# Varying an antibody against a Roseomonas DUF2171 protein

The starting design was an antibody Fv, modelled against several strands and adjoining loops of a DUF2171 domain-containing protein from Roseomonas. Every structure here was predicted, and every change in binding was computed from those predictions rather than measured.

Target sequence: MVDTTMIQEGMAVVDCQGEALGSVDHLGAGRLLLRQGAGPVRPIPLSEVSEVRGEAVVLQLSRSEVQRLKQRPDRESHTEA

Starting design: VH: QVQLQESGPGLVKPSETLSLTCTVSGFTDSDTNIHWVRQAPGKGLEWLGVILDFKYTHYNTPFTSRLTISVDTSKNQFSLKLSSVTAADTAVYYCARSENFILLHWGQGTLVTVSS VL: EIVLTQSPDFQSVTPKEKVTITCRASQSVRRHLHWYQQKPDQSPKLLIKHASTLESGIPSRFSGSGSGTDFTLTINSLEAEDAATYYCQQSKDPLRTFGQGTKLEIK

In silico complex, binder last:
């Protein structure tokens, strides 16, 4: 089982092949909110996390699989506050 | 104590590849995150990139086509290669290790001059 | 890319004065903002982590405040040894960025 309690804002997020996807913007509601630049965040279910390292999160999804997930407007991302 | 030391040639000709090594000691191998930062004479700090956990590289956007950061884990040696250099790449080059996302341990820096 | 803009670029200061340096981020970095001091011919040194937490061994005359996009480094009673260049740096993104720097000189 993957321990996702160690995931923190600012961690790099990489796909299943080690390719950079973006960063952890924040966490909420069983999801990691992926930041890929200035646009909307992309919610990733924590069940898709395969490994958590010191400053990186590895997903079991490929880049193309992640790109098929819907993005959310920044205001609807509802940061942890 | 964690210690970092940059090494490499101090003079590089234009259009050639700048190649530096950072030797890191005083730590265990796991969760080692090494950044490269440069500072042109009289200018500010410019972050170049990082290798996270000996594997995952991220580069500053202007450098994505010219920069390679790599590691030889058997020697705890991290390498920077910057191709197609110009005079604008003249700078002091630092390596630094992050802890908890903070650039806590820095090498002393090495000046690289790009000149004919 | 998260751009950090410091103010002022340069300030000439008298010992014992209070000095304030600001850092503004182009987007929220929450509290993932750190301050470094660089003295001439030396490597940068961490002063403040996570906006306001003083690094071990740093004099208490240094303090930091702010969150989101607006941050401040304060030196409450400047000493001559504080002549240096100060940089803010964000870690909200693995792509780190630094402010352009603020140089303090003693006059």
């Amino acid at each position: 089982m993957v321990d996702t309690t160690m995931i923190q804002e600012g961690m790099a997020v990489v796909d299943c092949q080690g390719e950079a996807l973006g960063s952890v913007d924040h966490l909420g509601a069983g999801r990691l909110l992926l930041r890929q630049g200035a646009g909307p965040v992309r919610p990733i279910p924590l069940s898709e996390v395969s490994e958590v390292r010191g400053e990186a999160v590895v997903l079991q999804l490929s880049r193309s699989e992640v790109q098929r997930l819907k993005q959310r407007p920044d205001r609807e991302s509802h940061t942890e506050a | 104590q964690v210690q970092l030391q940059e090494s490499g040639p101090g003079l590089v000709k234009p259009s050639e590849t700048l190649s530096l090594t950072c030797t890191v000691s005083g730590f265990t191998d796991s969760d080692t995150n090494i950044h490269w930062v440069r500072q042109a004479p009289g200018k500010g700090l410019e972050w170049l990139g990082v290798i996270l956990d000996f594997k995952y590289t991220h580069y500053n956007t202007p450098f994505t086509s010219r920069l390679t950061i790599s590691v030889d884990t058997s020697k705890n040696q991290f390498s920077l290669k910057l191709s197609s250099v110009t005079a604008a790449d003249t700078a002091v080059y630092y390596c630094a290790r992050s802890e908890n996302f903070i650039l806590l341990h820095w090498g002393q820096g090495t000046l690289v001059t790009v000149s004919s | 890319e998260i751009v950090l803009t410091q103010s002022p670029d340069f300030q000439s200061v008298t010992p014992k004065e209070k000095v304030t340096i600001t850092c503004r981020a182009s987007q929220s970095v929450r509290r993932h903002l750190h301050w470094y001091q660089q003295k001439p011919d030396q490597s940068p040194k961490l002063l403040i982590k996570h906006a306001s937490t003083l690094e071990s061994g740093i004099p208490s005359r240094f303090s930091g405040s702010g969150s989101g996009t607006d941050f401040t480094l304060t030196i409450n009673s400047l000493e001559a040894e504080d002549a240096a260049t100060y940089y803010c740096q964000q870690s909200k993104d693995p792509l780190r960025t630094f402010g352009q720097g603020t140089k303090l000189e003693i006059k």

The prefixes H: and L: mark the antibody's heavy and light chains, and residues without a prefix belong to the target. Numbering is sequential along each chain.

At the start, target Glu55 was surrounded. H:Asn33, H:Leu52 and H:Phe101 lay against it, H:Ser98 hydrogen-bonded to it, and L:Arg96 formed a salt bridge with it. CDR-H2 also reached target Ala12, Val14, Gly18, Arg53 and Val58, while the light chain covered a patch that included Glu9, Ser23 and Asp25. Each candidate made one substitution in the incumbent, the best design up to that point.

Candidate 1. H:Y56Q, in CDR-H2, scored below the starting design. The tyrosine had rested on target Val14, Gly18 and Val58, whereas the glutamine variant could not be placed with confidence. A flexible, polar amide was probably a poor replacement for a ring on this nonpolar patch, and the tyrosine stayed.

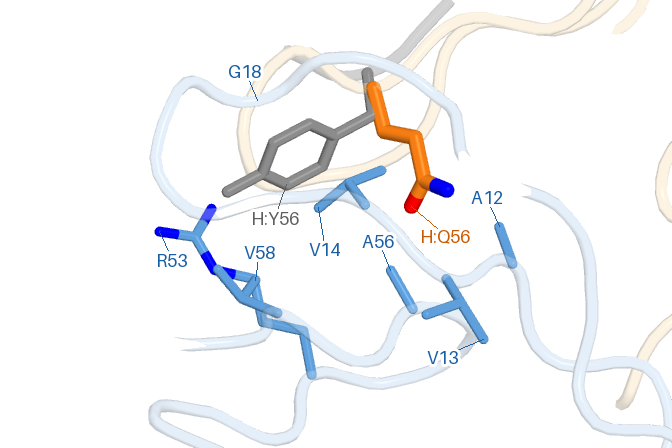
H:Y56Q laid onto the earlier design's pose, with the old side chain in gray, the new one in orange, and target residues including Val14, Gly18 and Val58 in blue. In every panel, a dashed line is a polar contact in that particular model; only those that persist from model to model count as bonds in the text.

Candidate 2. L:H32Y, in CDR-L1, was computed to be strongly unfavorable and was dropped. The histidine had both touched target Glu9 and hydrogen-bonded to it. Tyrosine can also donate a hydrogen bond, but its longer reach may not have suited the space. With no reliable pose for the variant, that remained a guess.

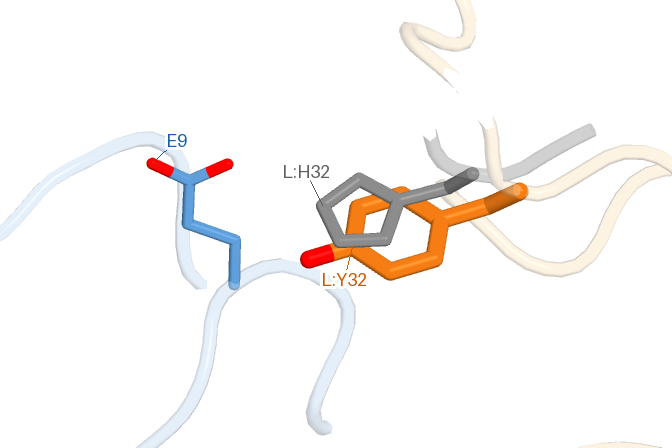
L:H32Y beside target Glu9.

Candidate 3. H:F101M, in CDR-H3, scored above the starting design and became the incumbent. Phenylalanine had contacted target Gln8, Met11 and Glu55, with a hydrogen bond from its backbone to Glu55. Methionine kept all of this and added Gly10, suggesting that a flexible nonpolar chain followed the surface better than a rigid ring. Elsewhere, H:Asp31 came against target Gly54, and H:Leu52 and H:Tyr56 reached Ala56.

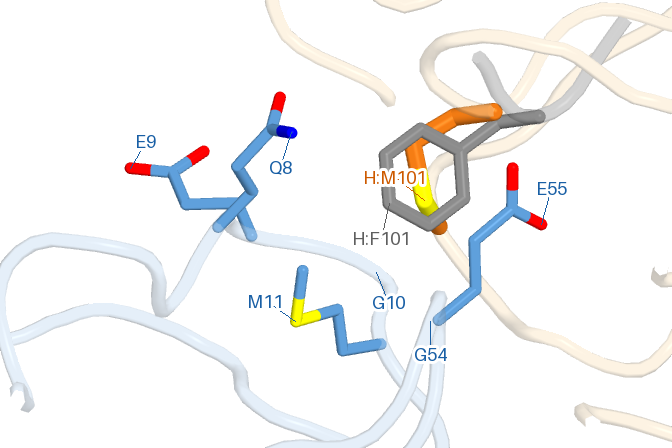
H:F101M with target Gln8, Gly10, Met11 and Glu55.

Candidate 4. At the same position, H:M101H scored far below the new incumbent. Methionine's fit against target Gln8, Gly10, Met11 and Glu55 gave way to an uncertain pose. Histidine is both rigid and polar, and either property could have spoiled that fit. Methionine was retained.

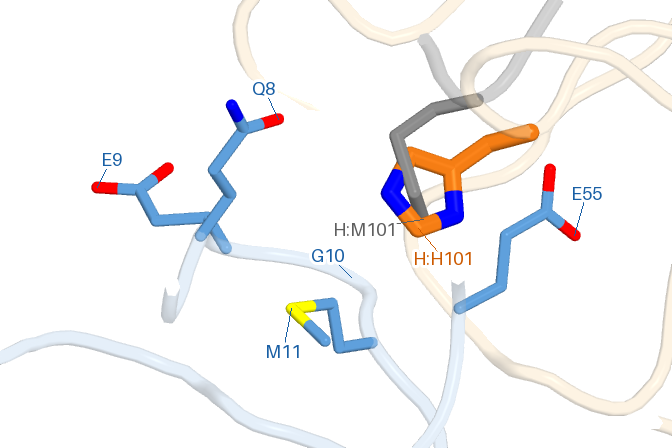
H:M101H near target Gln8 through Met11 and Glu55.

Candidate 5. L:P94A, in CDR-L3, was computed to be favorable and was carried forward. Proline had leaned on target Ala12 and Ser23. Alanine still touched Ala12 and now made a backbone hydrogen bond to Ser23. Proline restricts the backbone and lacks an amide hydrogen, so removing it plausibly freed the loop to bond. L:Asp93 also gained a hydrogen bond to Ser23, and the H:Asn100 backbone gained one to Glu55, although H:Tyr56 lost touch with Ala56.

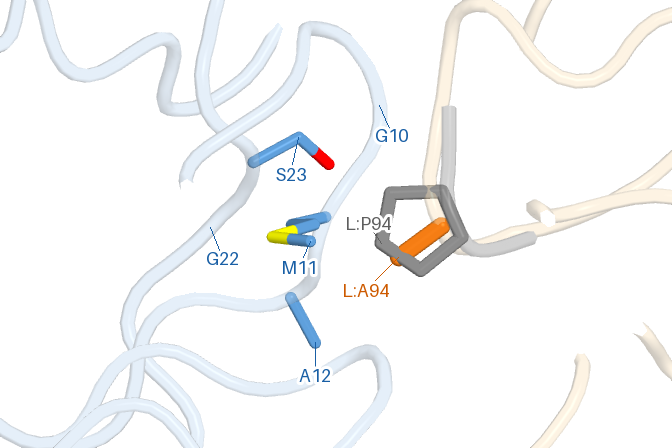
L:P94A with target Ala12, Ser23 and their neighbors.

Candidate 6. H:M101Y scored far below the incumbent and was set aside. Methionine had been lying against target Gly10, Met11 and Glu55, but the tyrosine variant yielded no dependable placement. Together with the phenylalanine and histidine results, this suggested that the site accommodated a slender chain more easily than a ring, especially a ring bearing a polar group.

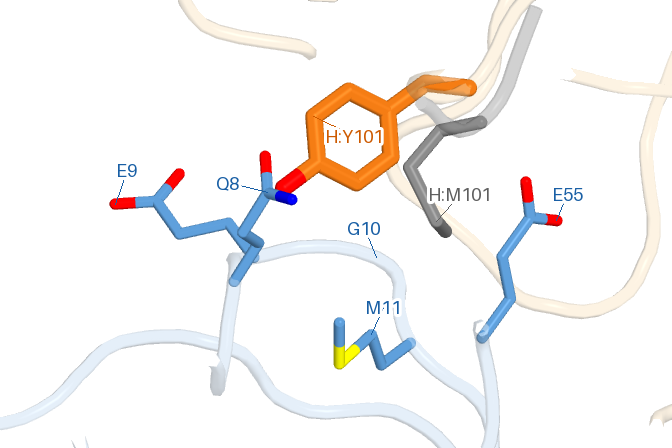
H:M101Y laid onto the earlier design's pose, near target Gly10, Met11 and Glu55.

Candidate 7. With L:K92F, in CDR-L3, the design scored above the incumbent and replaced it. Lysine had formed salt bridges with target Glu9 and Asp25 and a hydrogen bond to the Asp25 backbone. Phenylalanine gave these up, settled against Glu9, Asp25 and Arg35, and bonded to Arg35 through its own backbone. Surface salt bridges often yield little once the cost of shedding water is paid, which may be why broad contact with a ring did better.

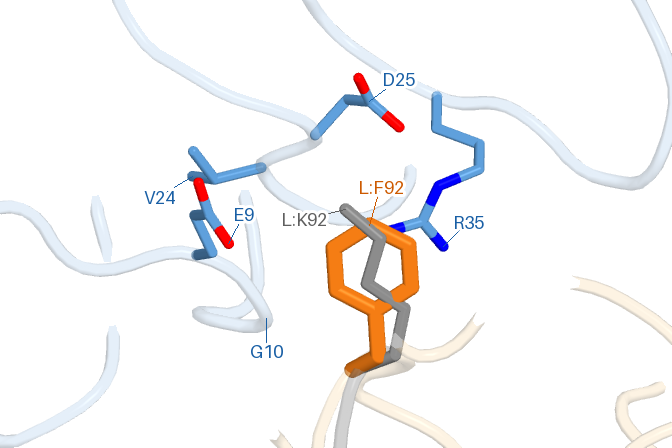
L:K92F among target Glu9, Asp25 and Arg35.

Candidate 8. H:Y56F scored level with the incumbent, which kept its place. Phenylalanine preserved the tyrosine's contacts with target Val14, Gly18 and Val58, and added Arg53 and Ala56 without a clear benefit. The hydroxyl therefore seemed dispensable as long as the ring remained.

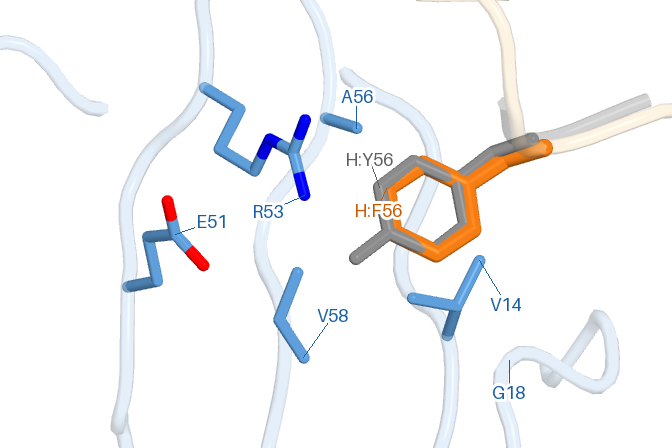
H:Y56F with target Val14, Gly18, Arg53, Ala56 and Val58.

Candidate 9. H:Y56N was computed to be highly unfavorable and was discarded. Asparagine reached only target Val14, leaving Gly18 and Val58 uncovered. Both amides tried here had fallen below tyrosine while phenylalanine had matched it, pointing to a need for a broad hydrophobic surface.

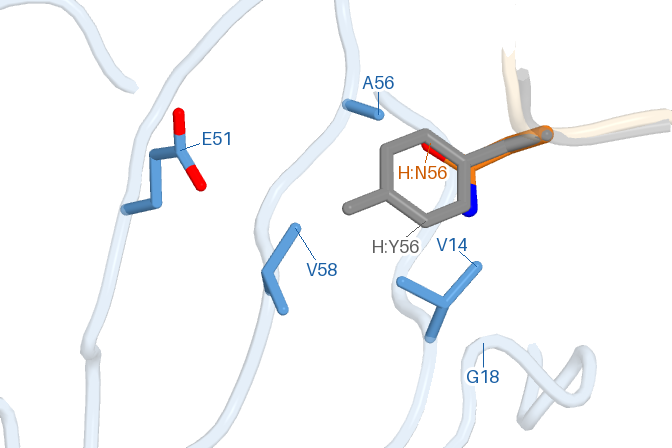
H:Y56N with target Val14, Gly18 and Val58.

Candidate 10. L:R30K, in CDR-L1, was computed to be about neutral, so arginine stayed. Lysine kept the contact and salt bridge with target Glu9 and the hydrogen bond to the Asp25 backbone. The salt bridge with Asp25 disappeared, as did the bond from the H:Asn100 backbone to Glu55. Neither appeared to have contributed much.

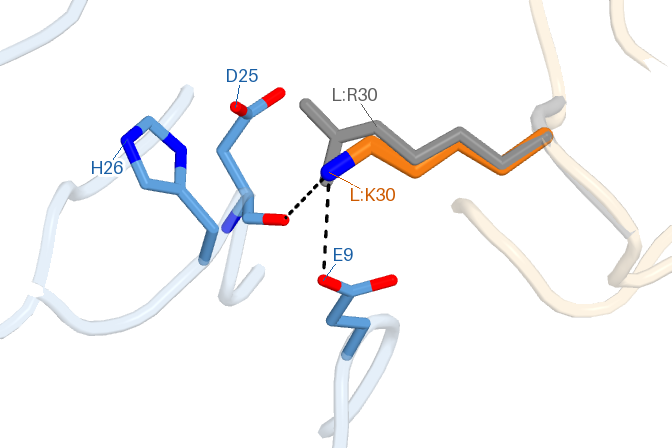
L:R30K beside target Glu9, Asp25 and His26.

Candidate 11. H:D31N, in CDR-H1, scored about the same as the incumbent and was not adopted. Aspartate had touched target Gly54 and hydrogen-bonded to its backbone, while asparagine only touched it. The charge and the bond both seemed to matter little.

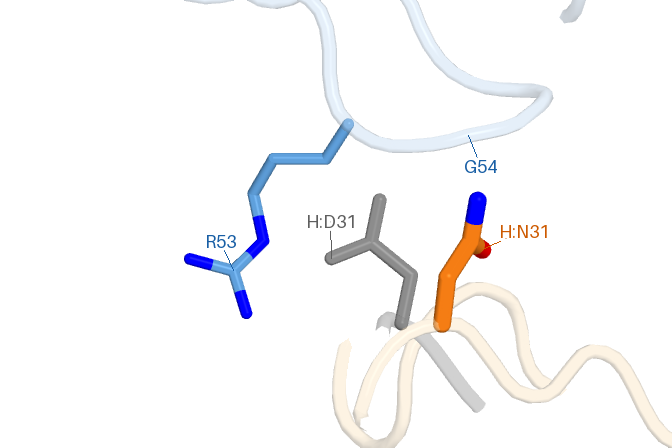
H:D31N near target Arg53 and Gly54.

Candidate 12. H:S98K, in CDR-H3, scored far below the incumbent, and serine remained. Its hydrogen bond to target Glu55 was replaced in the variant by lysine's contact and salt bridge with the same residue. L:Arg96 gained a hydrogen bond to the Gly10 backbone, and H:Asn100 lost its backbone bond to Glu55. These contacts did not explain so large a drop. Crowding a long, charged side chain around a glutamate already paired with L:Arg96 may have cost more than the new bridge returned.

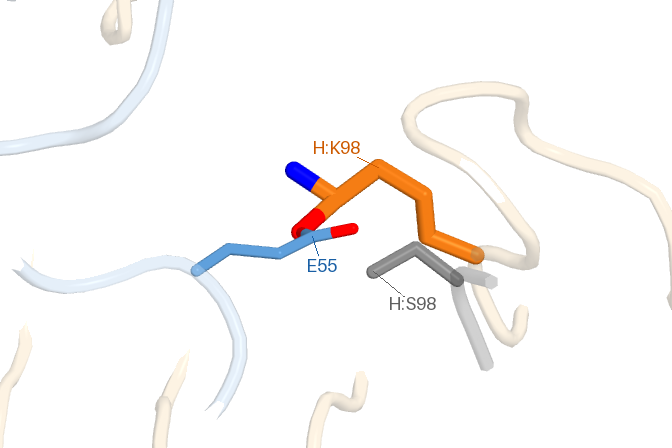
H:S98K next to target Glu55.

Candidate 13. H:D53G, in CDR-H2, was computed to be favorable and gave a new incumbent. Aspartate had lain against target Arg53 in a salt bridge, but it had also sat close to the like charge of Glu51. Glycine removed that charge and hydrogen-bonded to Arg53 through its backbone. H:Lys55 now touched Arg53, while H:Asn33 gained contact with Gly54 and a hydrogen bond to the Glu55 backbone. Relief of repulsion and a closer fit of the loop could both have helped.

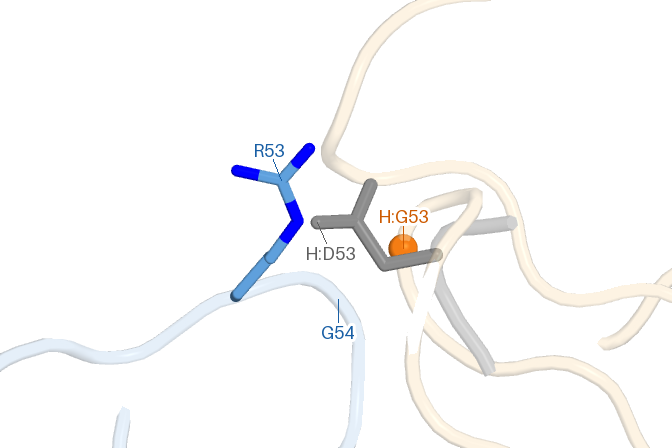
H:D53G with target Arg53 and Gly54.

Candidate 14. Next door, H:F54G scored on a par with the incumbent and was not kept. Phenylalanine had only grazed target Arg53, and glycine made no consistent contact. Despite its size, the ring apparently did little at the interface.

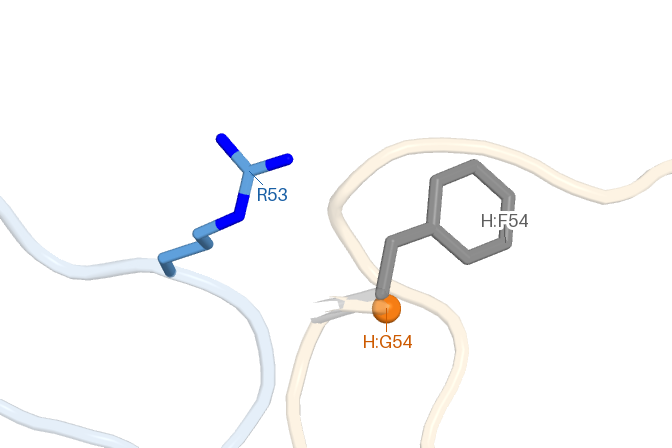
H:F54G near target Arg53.

Candidate 15. H:S98D was computed to be strongly unfavorable and was rejected. Serine had hydrogen-bonded to target Glu55, and the aspartate variant had no trustworthy pose. Repulsion between the carboxylates was a likely cause, but since lysine had also fared badly, the position seemed to favor a small, neutral partner over either charge.

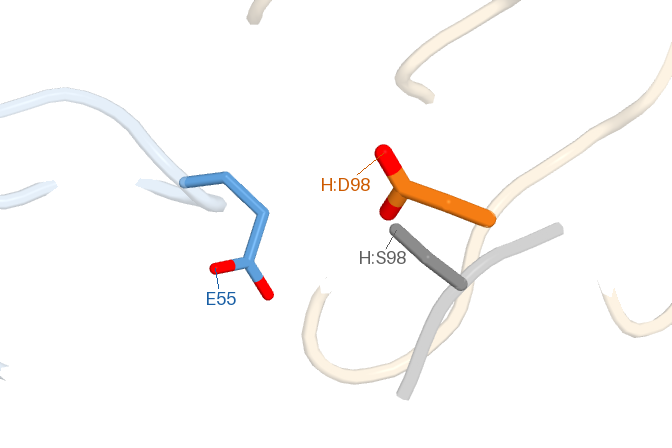
H:S98D next to target Glu55.

Candidate 16. H:N33L, in CDR-H1, scored far below the incumbent and went no further. Leucine still touched target Gly54 and Glu55, but could not make asparagine's hydrogen bond to the Glu55 backbone. H:Gly53, H:Lys55 and H:Tyr56 also lost their contacts with target Arg53. New hydrogen bonds from H:Ser30 to Arg53 and from the H:Asn100 backbone to Glu55 evidently did not compensate. The amide may have helped seat the neighboring loop.

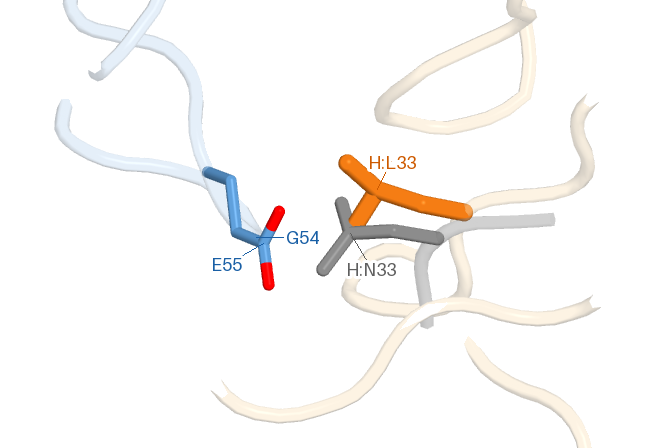
H:N33L with target Gly54 and Glu55.

Candidate 17. L:R30N scored roughly even with the incumbent, leaving it in place. Arginine had touched target Glu9, formed salt bridges with Glu9 and Asp25, and bonded to the Asp25 backbone. Asparagine offered only a hydrogen bond to Glu9, so positive charge appeared optional here despite the acidic surroundings.

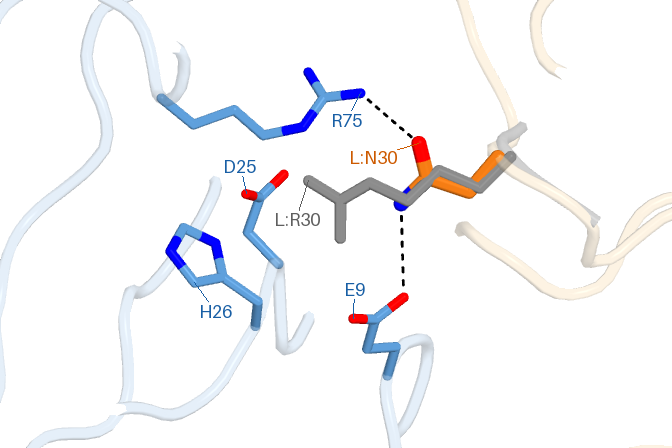
L:R30N with target Glu9, Asp25, His26 and Arg75.

The best design overall was candidate 13, which combined H:F101M, L:P94A, L:K92F and H:D53G. It scored far above the starting design, and its interface was predicted with confidence.

Final design: VH: QVQLQESGPGLVKPSETLSLTCTVSGFTDSDTNIHWVRQAPGKGLEWLGVILGFKYTHYNTPFTSRLTISVDTSKNQFSLKLSSVTAADTAVYYCARSENMILLHWGQGTLVTVSS VL: EIVLTQSPDFQSVTPKEKVTITCRASQSVRRHLHWYQQKPDQSPKLLIKHASTLESGIPSRFSGSGSGTDFTLTINSLEAEDAATYYCQQSFDALRTFGQGTKLEIK

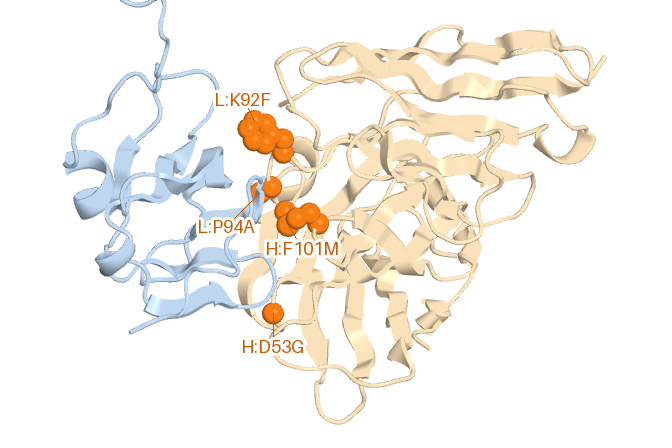
The final complex, with the target in pale blue, the antibody in pale orange and the side chains that differ from the start as orange spheres.

Taken together, the predictions favored a binder that enclosed target Glu55 with well-fitted polar groups: a small, neutral hydrogen-bonding side chain at H:Ser98 and an amide at H:Asn33. The salt bridge from L:Arg96 accompanied them, though that position was never varied. Around this center, the preference was for a flexible nonpolar chain at H:Met101 against target Gly10 and Met11, an aromatic ring at H:Tyr56 over Val14, Gly18 and Val58, and another ring at L:Phe92 beside Glu9 and Arg35. Small residues making backbone hydrogen bonds were favored at H:Gly53 and L:Ala94, and L:His32 suited target Glu9 far better than tyrosine did.

The changes to avoid, by the same predictions, were rings in place of H:Met101, amides in place of H:Tyr56, either charge in place of H:Ser98, leucine in place of H:Asn33, and probably an acid near target Glu51. L:Arg30, H:Asp31 and H:Phe54 tolerated the substitutions tried. On this surface, salt bridges alone were a poor guide to predicted binding, which seemed to depend more on side-chain fit and well-placed hydrogen bonds.